# Editing a minibinder against a DUF1905 protein

A phenylalanine on one of the target's loops offers an aromatic ring for a binder to close around. The target is a DUF1905 domain-containing protein from Alphaproteobacteria, possibly shown as a single domain, and the binder is a 94-residue minibinder. Every structure and outcome here comes from computer prediction, not from laboratory measurement.

Target sequence: MTGTYRFASTIWRYPGEAAWRFVTLPEPISREIQLFHPRRAGFGSVKVTAAIGGSEWRTSLFPDKKTGRYLLPIKADVRKKEHLEDGAELEVSLVVPCD

Starting binder: DEEEEETFTITYPNGAIARIEFDGDNVRVFVTDPNSSEEVKMTIFYEDGATIIEINLGGRTKRAVYDSELDQEEKFAAARAAAQYVIDYLEENQ

This is the structural model for those sequences.
């Protein structure tokens, strides 16, 4: 069953010198994905196609057990193209393919 | 050799520690847990169109495979997920 999810969340920078950015999925969205999309890769990751603004790319959601929510990595190319600033609220669309 | 390594340390509430070292395109992860005498080593590397995570655990090697070349953000997120898996395993087998 293919799942489509839309939500708003904040882009944030991982602390340190790396330029890595993530979006943390809202808890309800994370819970629905956990429940309805049991296929996992690696150590609990879920393959998705993500879209922000006019950008669309393939990546994975990675679990963060501390929060019970998924992290979505945001590529540097997408950040530049969409002019995403740290702390900005973004509307994110995800497509989770069928098992 | 002269290539800069970047190291990240994650401390867990139970006292476990994951050290994540980036060395170019390779990632090494070292997990220690206060309830275990063993340091668990993991490596993340790219091979033949796939990113491989290998874990040496209890004298055995476990593998996870991603069907693409992960970028640095993805490799870090994967390393964190793998470290949590190891910590959960060590605590469940106490």
């Amino acid at each position: 069953m293919t799942g489509t999810y839309r939500f708003a969340s904040t882009i944030w920078r991982y602390p340190g010198e790396a330029a890595w950015r993530f979006v943390t999925l809202p808890e309800p969205i994370s819970r629905e994905i956990q429940l309805f999309h049991p296929r996992r890769a690696g150590f609990g990751s879920v393959k998705v196609t993500a879209a922000i603004g006019g950008s669309e790319w393939r990546t994975s959601l990675f679990p963060d057990k501390k929060t019970g929510r998924y992290l979505l990595p945001i590529k540097a190319d997408v950040r530049k193209k969409e002019h995403l600033e740290d702390g900005a609220e973004l509307e994110v669309s995800l497509v989770v393919p069928c098992d | 050799d002269e290539e800069e390594e970047e190291t990240f340390t994650i401390t867990y509430p139970n006292g476990a520690i994951a050290r994540i070292e980036f060395d170019g395109d390779n990632v090494r992860v070292f997990v220690t847990d206060p309830n275990s005498s063993e340091e668990v080593k993991m490596t993340i590397f790219y091979e033949d169109g796939a990113t491989i995570i290998e874990i040496n655990l209890g004298g055995r090697t476990k593998r996870a495979v991603y069907d693409s070349e992960l970028d640095q953000e993805e490799k870090f997120a994967a390393a964190r997920a793998a470290a949590q898996y190891v910590i959960d395993y060590l605590e469940e087998n106490q």

That phenylalanine is target F43, and the binder meets it with strands 5 and 6 and its helix. The helix also crosses target F62, P63, D64 and K65, and joins strand 1 against the target's aromatic Y14 and W20. A script chooses the edits, all on the binder, and applies them to the best design so far.

## Design 1: E6→Y

With E6→Y, predicted binding goes up relative to the starting design. Binder E6, on strand 1, only grazes target E17 and A18, whereas tyrosine packs against both and reaches W20. The ring probably helps by covering nonpolar surface, and it removes a negative charge near target E17. Y6 is carried forward.

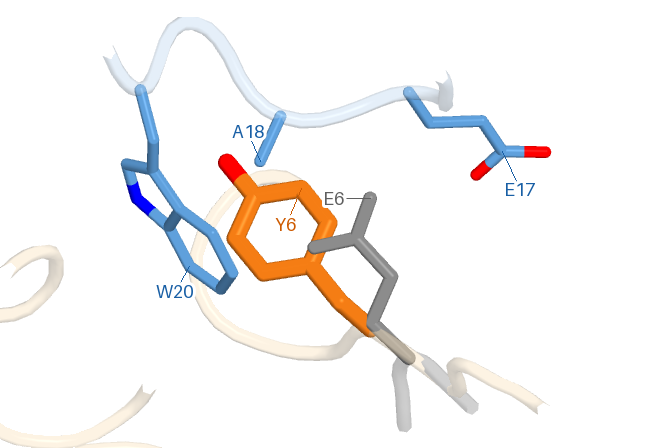
E6→Y beside target E17, A18 and W20, with the old side chain gray, the new one orange and target residues blue. Each close-up shows one of several predicted models, with close polar atoms joined by dashes; only those that persist from model to model count as bonds in the text.

## Design 2: I55→M, E73→W, F76→Q and A82→W

There is reason to expect that I55→M, E73→W, F76→Q and A82→W together make binding much weaker. Beforehand, binder I55 and A82 rest on target F43, E73 meets target W20, F22 and R79, and F76 lies against target Y14, W20 and F22. Afterward, the binder has no reliable placement. Crowding by the tryptophans or loss of the phenylalanine ring could be responsible, but the effects cannot be separated. All four edits are dropped.

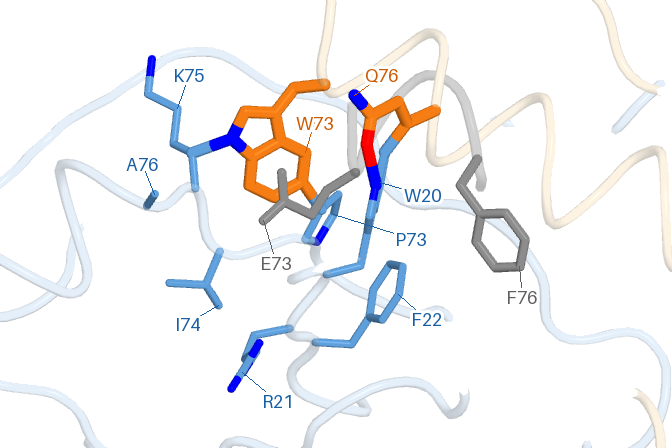
E73→W and F76→Q with target W20, R21, F22 and P73 through A76.

## Design 3: I10→G

I10→G is predicted to destabilize the complex. Binder I10, on strand 1, brushes target Y14, while glycine keeps no consistent contact. So light a touch hardly explains the loss. Glycine may also loosen the strand, since it is flexible and has no side chain to pack. I10 stays.

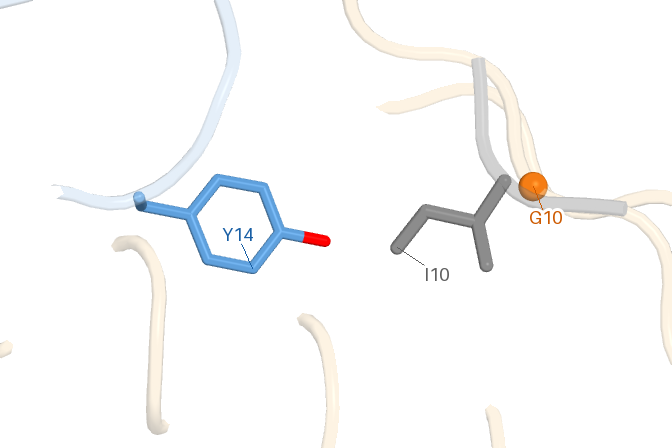
I10→G near target Y14.

## Design 4: Q72→R

Q72→R likely leaves complex formation about as favorable as before. On the helix, binder Q72 packs against target W20, which arginine only skims. Meanwhile, binder A77 gains contact with target F22, and binder R80 packs and hydrogen-bonds with target Y14. These shifts may offset each other, and the edit is not kept.

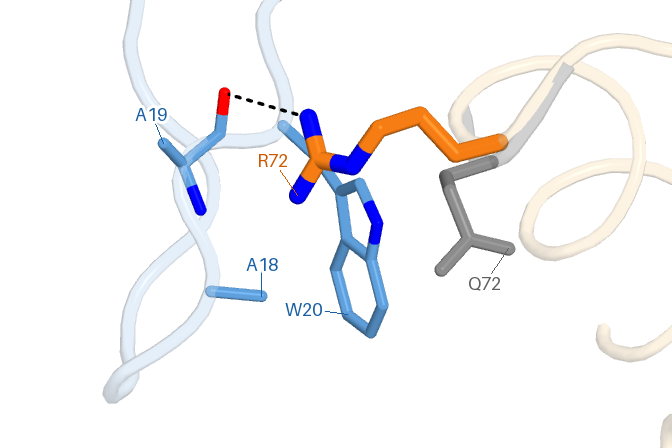
Q72→R beside target A18, A19 and W20.

## Design 5: Y6→N, K62→S, A64→Q and F76→L

With Y6→N, K62→S, A64→Q and F76→L, the design likely binds far less well than the best design so far. Binder Y6 and F76 normally cover target W20, while K62 and A64 on strand 6 lie against target F43. The edited binder cannot be positioned with confidence. Both aromatic regions are disturbed at once, so no single edit can take the blame, and none is retained.

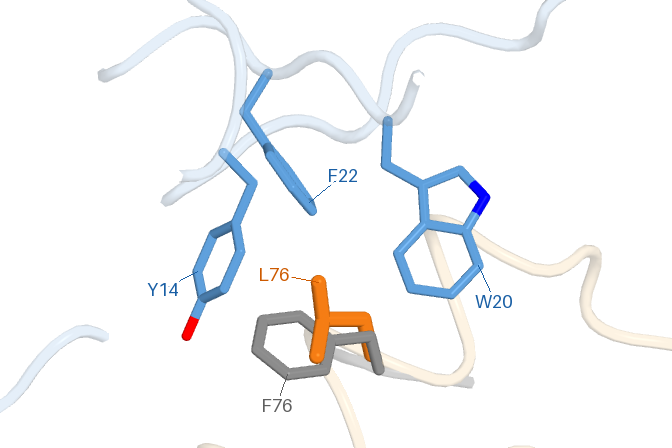
F76→L with target Y14, W20 and F22.

## Design 6: F76→M

F76→M lowers predicted binding. From the helix, binder F76 spans target Y14, W20 and F22, but methionine reaches only Y14 and W20. New contacts elsewhere, including binder A77 on target F22, do not make up the difference. A broad, rigid ring seems to fit this aromatic cluster better than a flexible chain does, and F76 remains.

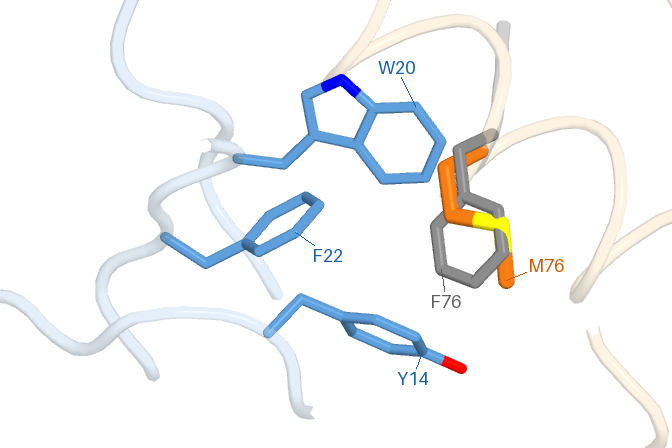
F76→M among target Y14, W20 and F22.

## Design 7: F8→Y, Y66→K, D71→Y and E74→Y

F8→Y, Y66→K, D71→Y and E74→Y together are expected to weaken binding sharply. Originally, binder F8 packs on target Y14, A18 and W20, and Y66 on target G42 and F62. Binder D71 grazes target K75, while E74 hydrogen-bonds to target T59 and lies against F62 and P73. No dependable binding arrangement emerges after the edits. They alter size and charge across the interface, leaving the cause unresolved, and all are discarded.

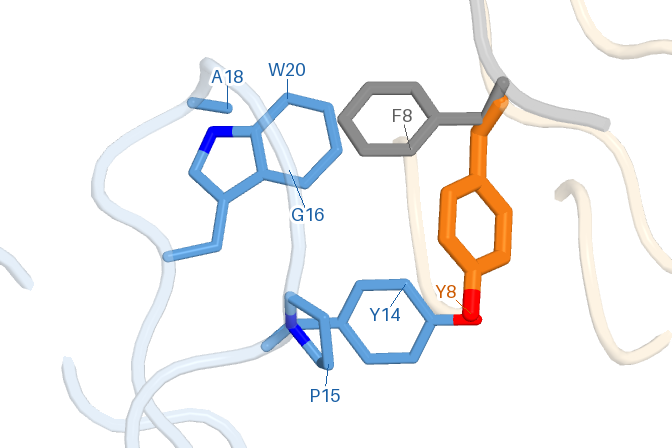
F8→Y, laid onto the earlier design's pose, with target Y14, P15, G16, A18 and W20.

## Design 8: I10→L

I10→L leaves the modelled stability of the complex essentially unchanged. Leucine brushes target Y14 just as isoleucine does. Taken with the glycine result, this suggests that binder position 10 benefits from nonpolar bulk without needing an exact shape. I10 is retained.

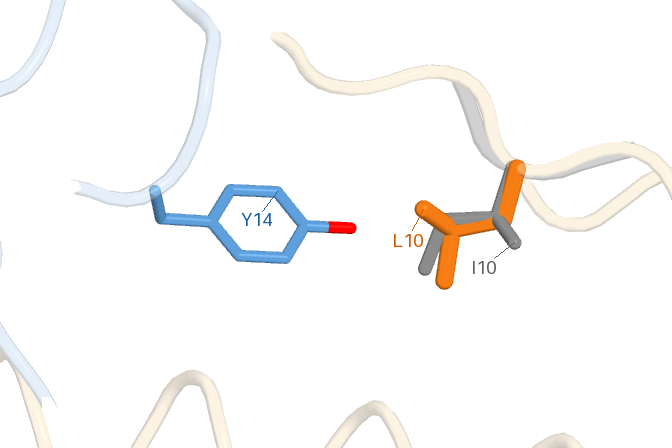
I10→L near target Y14.

## Design 9: A82→L

A82→L likely disfavors complex formation. Both residues pack against target F43 from the helix. With leucine, however, binder I55 loses F43, and binder Y66 trades packing on target G42 for a hydrogen bond to its backbone. Leucine may reach far enough to displace its neighbors around the ring. The edit is set aside.

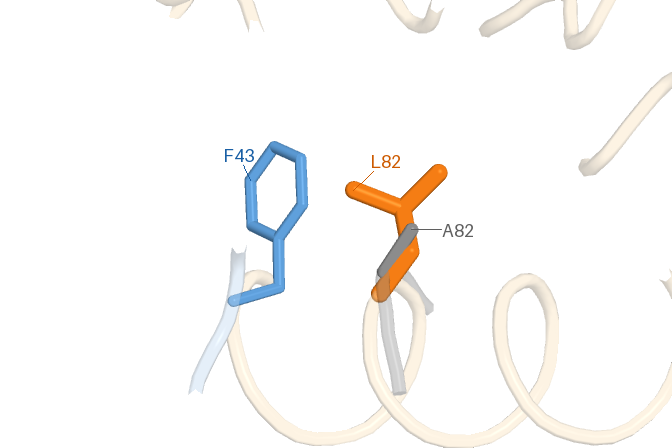
A82→L against target F43.

## Design 10: R80→E

With R80→E, the design likely ranks below the best design so far as a binder. On the helix, binder R80 forms a salt bridge with target D64, and glutamate puts a like charge there instead. It does pair with target K66, and binder Q84 gains a hydrogen bond to the backbone of target K65, but repulsion from D64 plausibly outweighs both. R80 stays.

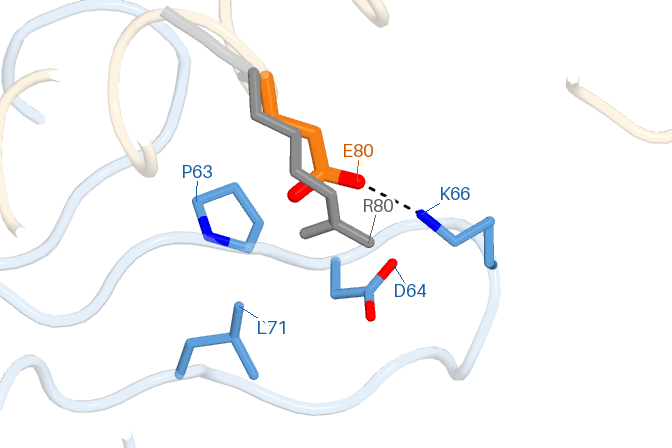
R80→E with target P63, D64, K66 and L71.

## Design 11: A82→V

With A82→V, predicted binding rises. Valine keeps the contact with target F43. Binder Y12 now packs against target K65 and K66, and binder V65 forms a backbone hydrogen bond with target A41, although some packing by binder I53, Y66 and E74 is lost. Valine is larger than alanine but shorter than leucine, so it may fill the space beside F43 without overfilling it. V82 is carried forward.

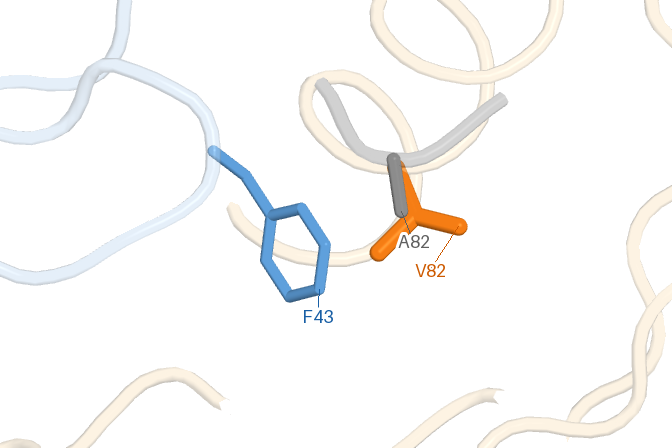
A82→V against target F43.

## Design 12: R63→V

There is reason to expect that R63→V makes binding far weaker. Binder R63, on strand 6, lightly touches target A41, G42 and F43, whereas valine makes no lasting contact. Also gone are binder V65's backbone bond to target A41, binder Y12's packing on target K65 and binder D67's on target K47, despite gains elsewhere. The long, charged side chain may help seat this strand, though its own contacts do not explain so large a drop. R63 remains.

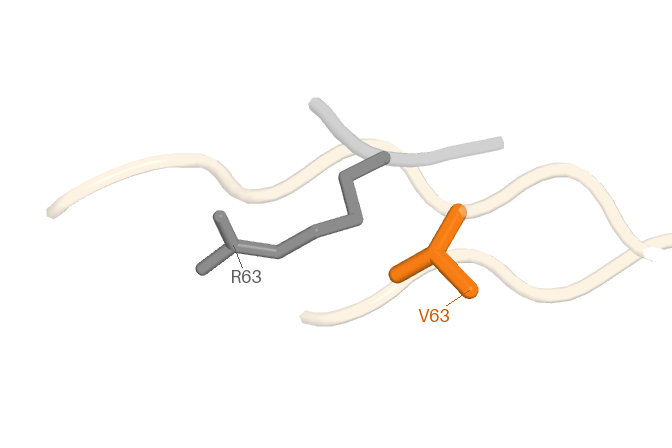
R63→V, with no target residue close enough to be drawn.

## Design 13: R63→K

R63→K is predicted to leave the complex about as stable as before. Lysine preserves the light contacts with target A41, G42 and F43. It shares arginine's reach and positive charge, both of which valine lacks, so either property could be what matters. The edit is not adopted.

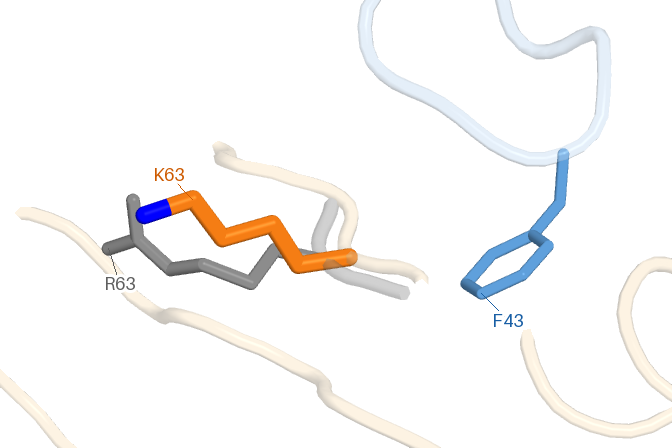
R63→K near target F43.

## Design 14: A81→V

A81→V likely makes complex formation less favorable. In the best design so far, binder A81 on the helix only grazes target F43, F62 and P63, while valine packs against all of them. Other packing is gained too, but binder Y12 leaves target K65 and K66, and binder V65 loses its bond to target A41. The added bulk may shift how the binder sits, so closer local packing need not improve the whole interface. A81 is kept.

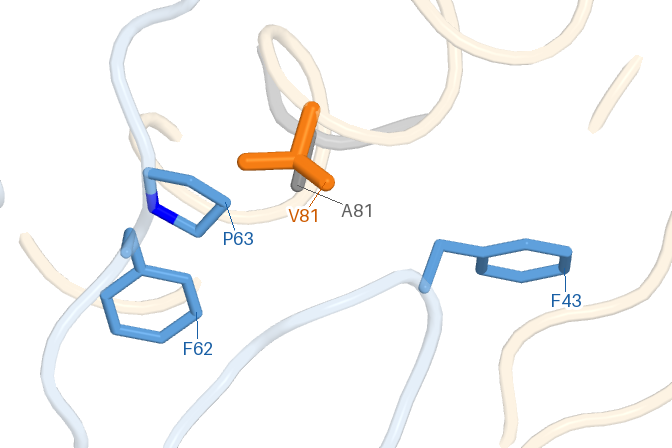
A81→V with target F43, F62 and P63.

## Design 15: Q84→G

With Q84→G, the design likely outranks the best design so far as a binder. Binder Q84 hydrogen-bonds to the backbone of target P63 and K65 and packs on D64 and K65, whereas glycine just brushes K65. Elsewhere, binder P13, E74 and A81 gain packing on target K66, F62 and P63 respectively, while binder E73 loses its salt bridge to target R79.

Glycine usually destabilizes a helix, and here it also gives up hydrogen bonds, so the local contacts do not explain the gain. Removing the side chain may let the surrounding surfaces settle together. G84 is carried forward.

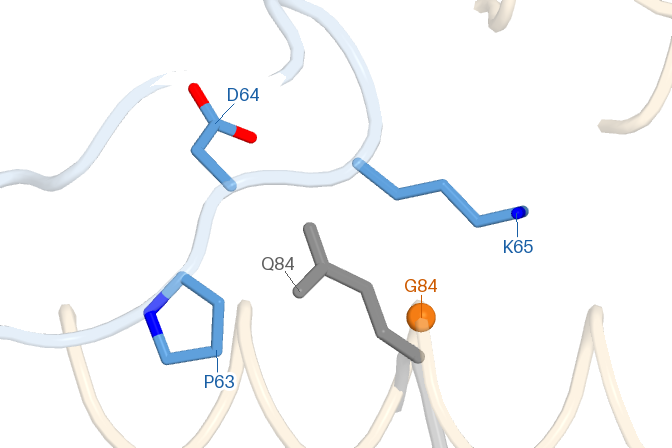
Q84→G beside target P63, D64 and K65.

## Design 16: I55→V

With I55→V, predicted binding stays roughly flat. The smaller side chain on strand 5 still packs against target F43. Binder Y66 gains hydrogen bonds to target G42 and S45, while binder D67 loses its salt bridge to target K47, among other shifts that appear to balance. I55 stays.

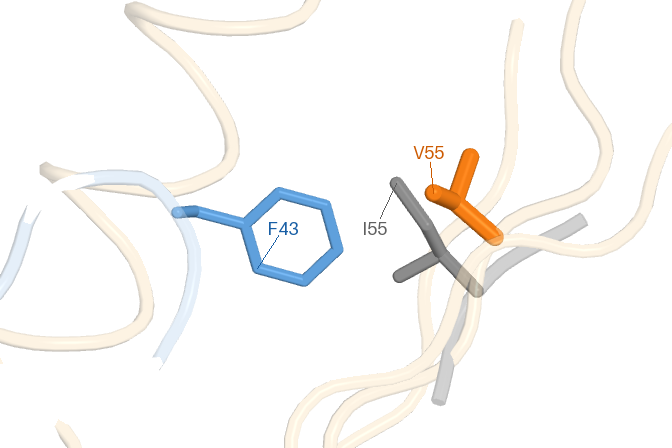
I55→V against target F43.

## Design 17: Y6→F

Y6→F is expected to make binding neither appreciably stronger nor weaker. Binder Y6 here packs on target A18 and W20, and phenylalanine keeps only A18. This suggests that the earlier gain over glutamate owes more to the ring, or to removing the charge, than to the hydroxyl. Y6 is retained.

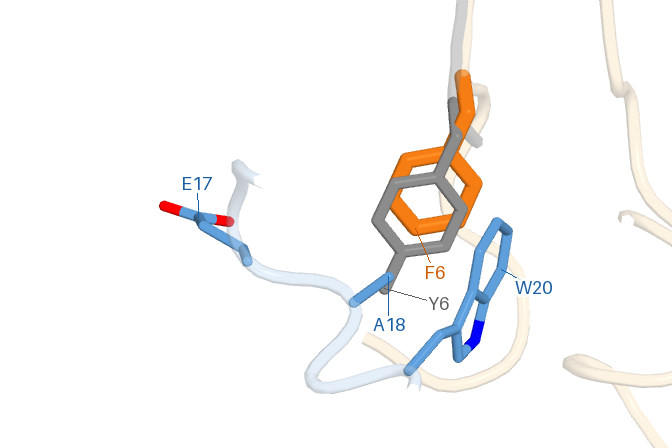
Y6→F beside target E17, A18 and W20.

## Design 18: T11→D, N35→K, I55→L and R80→I

Together, T11→D, N35→K, I55→L and R80→I are predicted to stabilize the complex. Binder position 11 keeps its backbone hydrogen bond to target K66, loop position 35 still has no regular target contact, and L55 takes over the packing on target F43. Binder I80 gives up arginine's hydrogen bond to target Y14 and salt bridge to D64, and packs against D64 instead.

Binder F22 gains contact with target W20, and binder Y66 hydrogen-bonds to target G42 and S45, while binder P13 and D67 lose packing. No single edit can be credited, but the salt bridge to D64 appears dispensable in this combination. All four edits are kept.

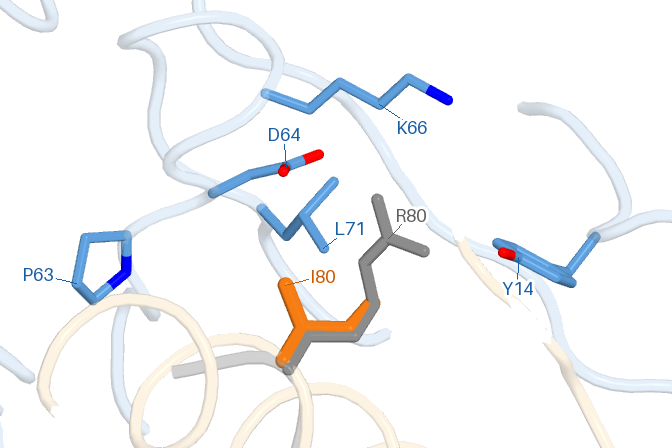
R80→I with target Y14, P63, D64, K66 and L71.

## What this target wants from a binder

The best design overall is design 18, which carries E6→Y, T11→D, N35→K, I55→L, R80→I, A82→V and Q84→G. It is predicted to bind far better than the starting design, and its interface is modelled with confidence.

Final binder: DEEEEYTFTIDYPNGAIARIEFDGDNVRVFVTDPKSSEEVKMTIFYEDGATIIELNLGGRTKRAVYDSELDQEEKFAAAIAVAGYVIDYLEENQ

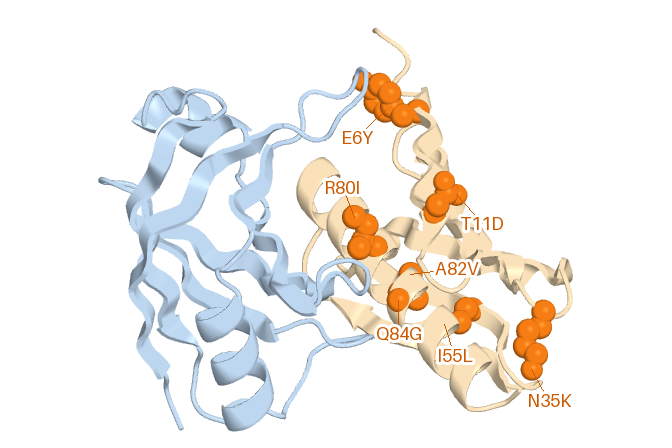
The whole final complex, with the target pale blue, the binder pale orange and side chains that differ from the start as orange spheres.

Around target Y14, W20 and F22, the predictions favor aromatic side chains: phenylalanine over methionine at binder position 76, and tyrosine or phenylalanine at 6. Binder F8 shares this surface, though it is never edited alone.

Around target F43, they favor carefully sized nonpolar packing, supplied by binder I53, L55, A64, V82, Y85 and the stem of K62. Valine suits position 82 better than alanine or leucine, while 55 tolerates isoleucine, valine or, in combination, leucine. Nearby, position 63 does best with arginine or lysine.

Along target F62 through K65, the predictions favor small helix residues, with alanine at binder position 81 and glycine at 84. Polar contacts complete the modelled interface, although their separate contributions are untested: binder Y66 bonds to target G42 and S45, binder E74 to target T59, and binder D88 and E91 pair with target K65.

The predictions argue against a negative charge at binder position 80 beside target D64, glycine at 10, valine at 63, and extra bulk at 81 or beyond valine at 82.